# An antibody against the helical face of interleukin-8

The antibody Fv studied here covers a helix of sheep interleukin-8, along with part of a neighbouring strand and the tail beyond the helix. Nothing was measured in the laboratory; all structures and effects are computed predictions.

Target sequence: AVLSRMSTELRCQCIKTHSTPFHPKFIKELRVIESGPHCENSEIIVKLTNGKEVCLDPKEKWVQKVVQAFLKRAEKQDP

Starting design: VH: QVQLVQSGAEVKKPGASVKVSCKASGYNATRRIHHWVRQAPGQGLEWMGYIFMRVSYTKYNEKFRGKATMTSDTSASTAYMELSSLRSDDTAVYYCARRAKEGDGLAYWGQGTTVTVSS VL: DIVMTQSPSTLSASVGDRVTITCKASQDISDNLAWYQQKPGKAPKLLISDATSLQSGVPSRFSGSGSGTEFTLTISSLQPDDFATYFCQQDEDEPLTFGQGTKLEIK

Predicted complex (target, then binder):
């Protein structure tokens, strides 16, 4: 329990990434944590419509497509 | 009414850095993707990446990863691109651009910022 | 990366001519193609989106056609204002990529 304070401040927030492709319609929110002292890699964290948060690997092609689709949808919803 | 206004021309020496700004007006900049495109003298167009201010999402063309850093100031409706460790082959016009409300393609462009790197 | 190849690189033509510029994609991009016009010292101007959709304010002498891997920009009757460089750009996959450009010159 307490070990995570030191780990989360100095380590990547994503321990493992979700590997099964899913439709971008299930993404409610998306945030990016840029690489830095805590983690040498950029991290993509999505909040799904069911309330769960999952990490996506930015290097996976399907992830890039899903993020692209989500961003295009989000942009078009702004009149 | 949609307008993208970029910062002025810069002359830099090799090894320096430069930060180009792109101020948006006439729309809610936080909900639009802002692209960066460069054009070296006498050359074609190269897509560098984009930023979506609302979630601070950036995507870089891998060619420019480590060279370019894209950021934004949401309260100022401004996107930024910083180029580091400048070399003479970074000499180019740098544009910010945005898609239309409908359809694909980059419909709105800033006037461009000329960055000249010379010793 | 999807490579966009334009032909010809330079085209000489006279006012009133019908001109055609071709853009080929290295893989299927469906209709995710845009055409731009650029004059010296100016930012590119979007002419056509989604391969065939003419942007508002663009003269009807401009038209686009094609899908998949081969696309064409046509100017049906060339006007003096049309001498410029033209670029295609795919929006199917990241990184977004442009053709190398076609310079349309007065004969």

Numbering is sequential along each chain, and residues without a heavy-chain or light-chain label belong to the target. Initially, heavy-chain Ile33, Tyr50, Phe52 and Tyr57 surround the hydrophobic Leu71. Heavy-chain arginines meet Glu75 and Asp78, while light-chain acidic residues face Lys61 and Lys65.

## Leu71 and the acidic tail

How would you describe the impact of heavy-chain Ile33Tyr/Phe52Tyr on binding?

Negative, the prediction says. Both original side chains rest against Leu71, where added hydroxyls may be hard to accommodate. The mutant cannot be placed reliably, so that explanation is tentative.

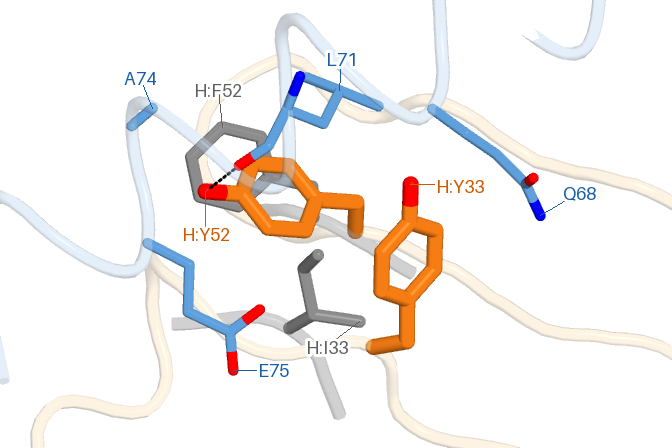
Heavy-chain Ile33Tyr/Phe52Tyr near Leu71, Ala74 and Glu75, with old side chains gray, new ones orange and target residues blue. Here and below, any dashes link polar atoms that lie close in one sampled model; some don't hold up in repeat predictions, and the text doesn't count them.

If the starting design acquires heavy-chain Ile33Phe/Ala100Gly, which way would binding move?

Upward, as modelled, and both mutations are kept. The phenylalanine retains the contacts with Leu71 and Glu75 and also reaches Lys72, plausibly covering the helix better. Heavy-chain position 100 makes no steady contact, but its contribution cannot be separated.

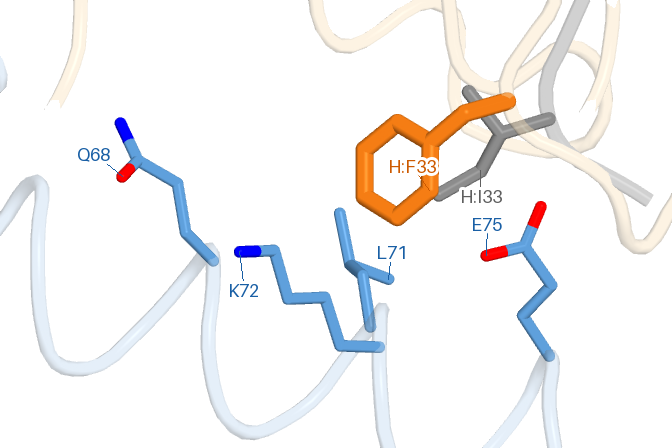
Heavy-chain Ile33Phe beside Gln68, Leu71, Lys72 and Glu75.

Does heavy-chain Arg31Ser/Arg54Lys help, hurt or make no difference?

It is predicted to help and is carried forward. The serine hydrogen-bonds to Asp78, and heavy-chain Asn28 now does too, perhaps because the smaller side chain leaves room. Heavy-chain position 54 has no lasting contact either way.

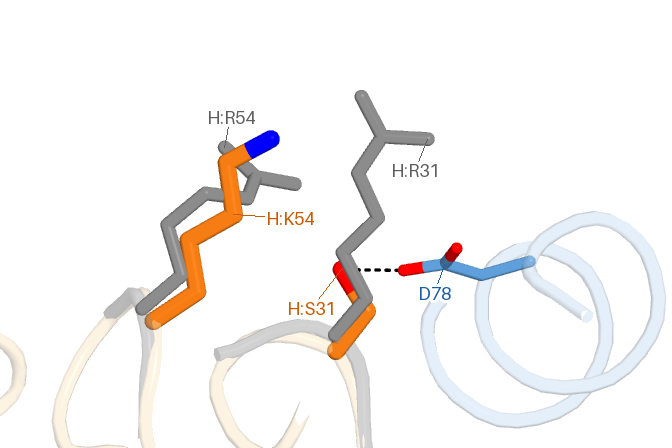
Heavy-chain Arg31Ser/Arg54Lys with Asp78.

## The polar rim: Glu34, Gln68 and Asp78

What impact does heavy-chain Ser56Asn/Gly103His have on predicted binding?

Negligible, most likely, so the pair is set aside. The asparagine hydrogen-bonds to Glu34, which the serine only grazes, while the histidine finds no steady partner. Losing the salt bridge between heavy-chain Arg32 and Glu75 may offset the gain.

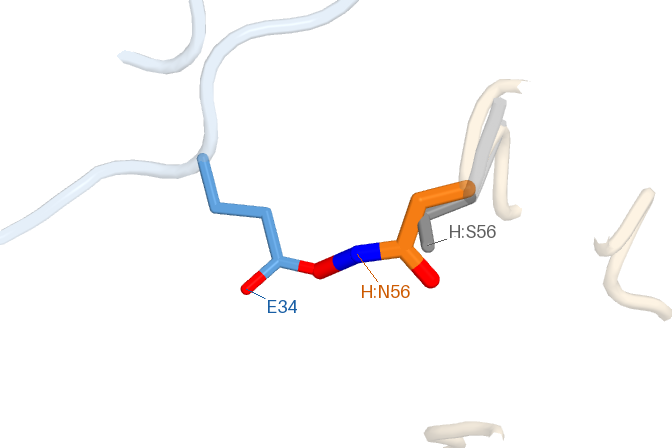
Heavy-chain Ser56Asn beside Glu34.

Suppose the best design so far acquires heavy-chain Gly103His and light-chain Glu94Asp: where does binding go?

Upward, by prediction, and both stay. The shorter acid keeps its hydrogen bond to Gln68, and the histidine again lacks a partner. Heavy-chain Lys101 gains a bond to the Asp78 backbone, but does so in the previous mutant too, so the contacts leave this improvement unexplained.

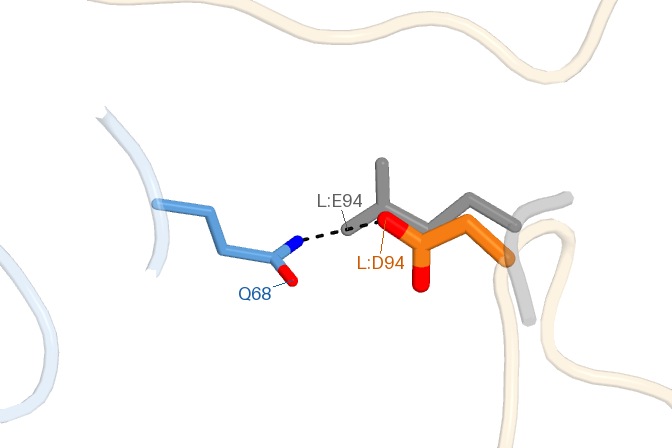
Light-chain Glu94Asp beside Gln68.

How would you rate heavy-chain Ser31Arg/Ser56Gly: helpful, harmful or neutral?

Neutral in the model, so both serines remain. The arginine forms a salt bridge with Asp78, but several hydrogen bonds to the tail disappear, and the glycine gives up the bond to Glu34. These changes may cancel.

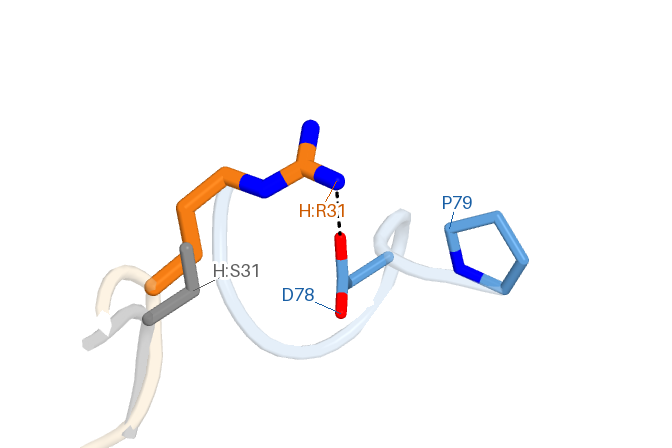
Heavy-chain Ser31Arg near Asp78 and Pro79.

## The middle of the helix

How do heavy-chain Phe52Tyr and light-chain Asp94Ser together affect binding?

Negligibly, as computed, and neither is kept. The tyrosine lies against Leu71 as phenylalanine does, while the serine loses the bond to Gln68. This tolerance suggests that heavy-chain Tyr33 is the likelier problem in the first mutant, although the backgrounds differ.

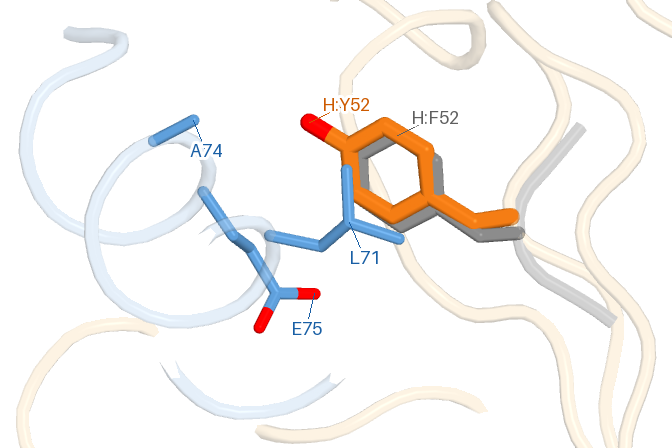
Heavy-chain Phe52Tyr near Leu71, Ala74 and Glu75.

With heavy-chain Ser31Lys/Phe33Ile, which direction would binding take?

Downward, the model suggests. The lysine pairs with Asp78, but heavy-chain Asn28 loses its hydrogen bond there. The isoleucine falls short of Lys72 and heavy-chain Val55 leaves Leu71, so poorer coverage of the helix is a plausible cause.

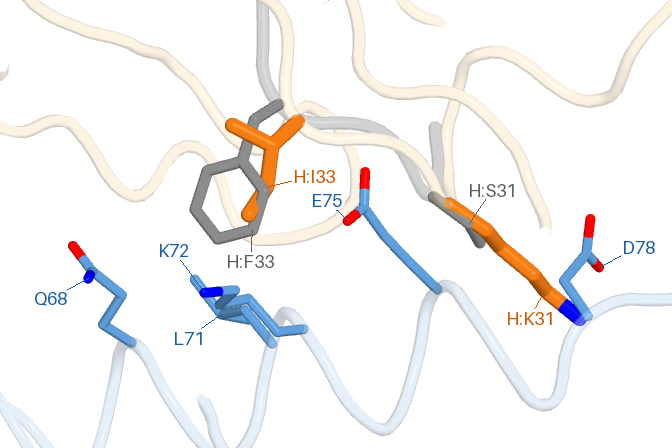
Heavy-chain Ser31Lys/Phe33Ile with Leu71, Lys72, Glu75 and Asp78.

Is heavy-chain Tyr50Gln with light-chain Asp94His helpful, harmful or neutral?

Predicted to be neutral, it is not adopted. The glutamine preserves the tyrosine's hydrogen bond to Gln68, which the histidine only brushes. A polar group may matter more than a ring at heavy-chain position 50.

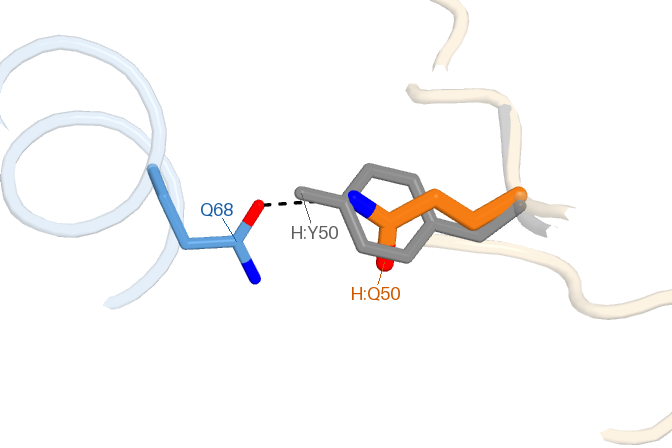
Heavy-chain Tyr50Gln beside Gln68.

## Charges along the helix and strand

How would you describe the effect of heavy-chain Ser56Asn with light-chain Asp91Tyr/Glu92Asp?

Positive for predicted binding, and all three are kept. The asparagine maintains the hydrogen bond to Glu34 and fits more closely against it. Neither light-chain position contacts the target steadily, yet salt bridges appear from light-chain Asp93 to Lys61 and from heavy-chain Arg99 to Glu75. No single mutation can take the credit.

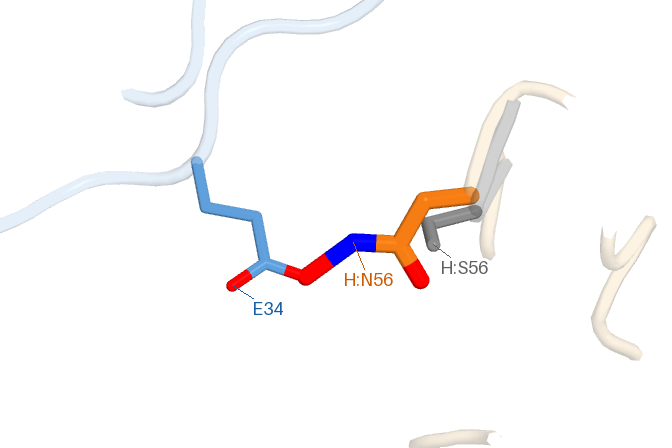
Heavy-chain Ser56Asn with Glu34.

If the best design so far takes on heavy-chain Arg99Ser/Ala107Asp and light-chain Ser53Thr, where would binding move?

Probably nowhere; the prediction stays flat and the design is unchanged. Removing the arginine sacrifices its salt bridge to Glu75 but also takes a positive charge away from Lys72, possibly an even trade. The other mutated positions make no steady contact.

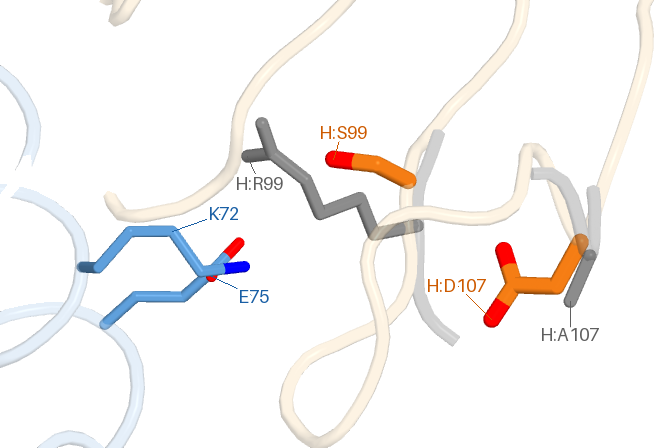
Heavy-chain Arg99Ser/Ala107Asp with Lys72 and Glu75.

## The helix, its tail and its edges

Would heavy-chain Ser31Arg/Phe52Leu/Arg99His help, hurt or leave binding alone?

It is predicted to hurt badly. The original residues engage Asp78, Leu71 and Glu75 respectively, and no dependable arrangement emerges for the mutant. Losing the ring beside Leu71 may contribute, but no contacts are available to confirm it.

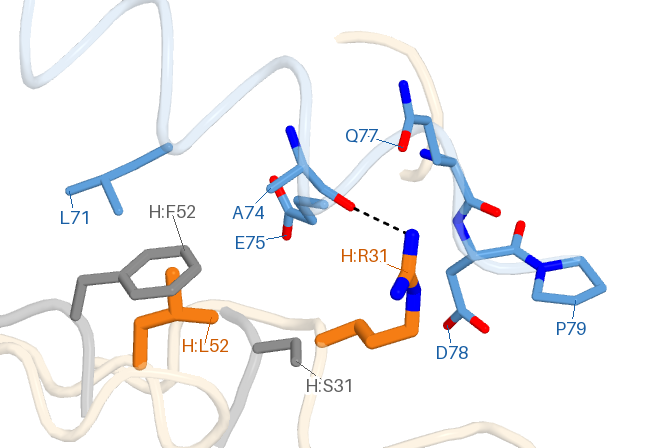
Heavy-chain Ser31Arg/Phe52Leu near Leu71, Ala74, Glu75 and Asp78.

What is the impact of heavy-chain Ser31Lys/Phe33Met/Asp104Glu?

Negligible for modelled binding, so none is retained. The lysine pairs with Asp78, and the glutamate preserves the salt bridge to Lys72. Methionine, unlike isoleucine, reaches Lys72 as well as Leu71, which may let it stand in for phenylalanine.

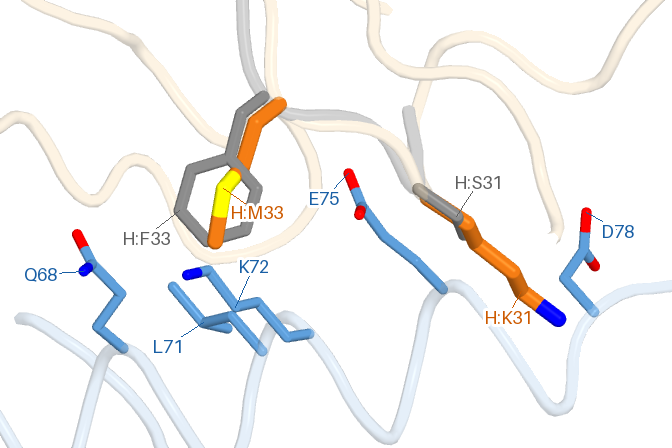
Heavy-chain Ser31Lys/Phe33Met with Leu71, Lys72, Glu75 and Asp78.

Given heavy-chain Ser31Gln/Asn56Gly and light-chain Asp93Ser, which way would binding shift?

Slightly downward, according to the prediction. The glutamine touches Asp78 without hydrogen-bonding, the glycine loses the bond to Glu34, and the serine drops the salt bridge to Lys61. Small polar losses probably add up.

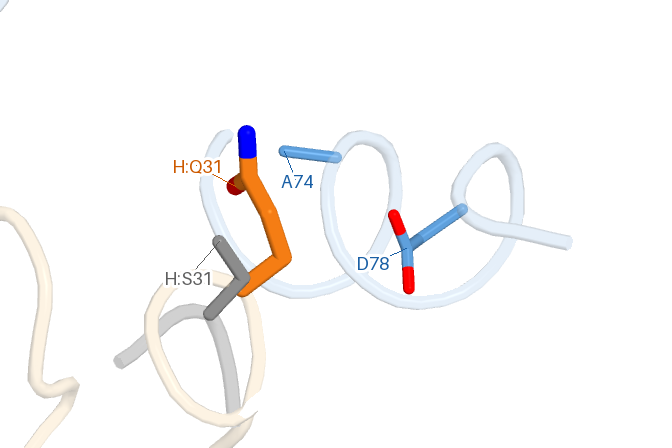
Heavy-chain Ser31Gln near Ala74 and Asp78.

## The whole interface

The best design overall carries heavy-chain Arg31Ser/Ile33Phe/Arg54Lys/Ser56Asn/Ala100Gly/Gly103His and light-chain Asp91Tyr/Glu92Asp/Glu94Asp. It is predicted to be far better than the start, with moderate confidence in its interface.

Final design: VH: QVQLVQSGAEVKKPGASVKVSCKASGYNATSRFHHWVRQAPGQGLEWMGYIFMKVNYTKYNEKFRGKATMTSDTSASTAYMELSSLRSDDTAVYYCARRGKEHDGLAYWGQGTTVTVSS VL: DIVMTQSPSTLSASVGDRVTITCKASQDISDNLAWYQQKPGKAPKLLISDATSLQSGVPSRFSGSGSGTEFTLTISSLQPDDFATYFCQQYDDDPLTFGQGTKLEIK

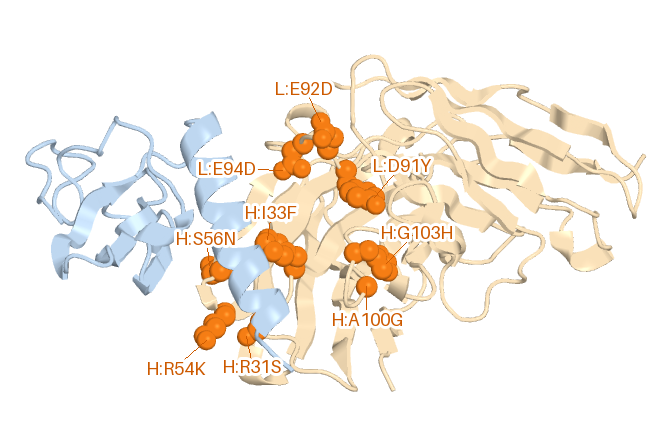
The final complex, with the target pale blue, the binder pale orange and side chains that differ from the start as orange spheres.

The predictions favor a hydrophobic cluster around Leu71, built from heavy-chain Phe33, Phe52, Val55 and Tyr57. Heavy-chain position 33 appears to suit a nonpolar side chain that reaches Lys72, either phenylalanine or methionine, while heavy-chain position 52 accepts phenylalanine or tyrosine.

Around that cluster, they favor compact hydrogen-bonding partners: heavy-chain Asn28 and Ser31 for Asp78, and heavy-chain Asn56 for Glu34. Opposite charges complete the rim, with heavy-chain Arg32 at Asp78, an acid at heavy-chain position 104 for Lys72, and light-chain Asp93 at Lys61. Heavy-chain positions 50 and 99 and light-chain position 94 tolerate some variation.

The changes to avoid, each seen only in combination, are tyrosine or isoleucine at heavy-chain position 33, leucine at heavy-chain position 52, and removing the polar links to Glu34, Lys61 and Asp78 together.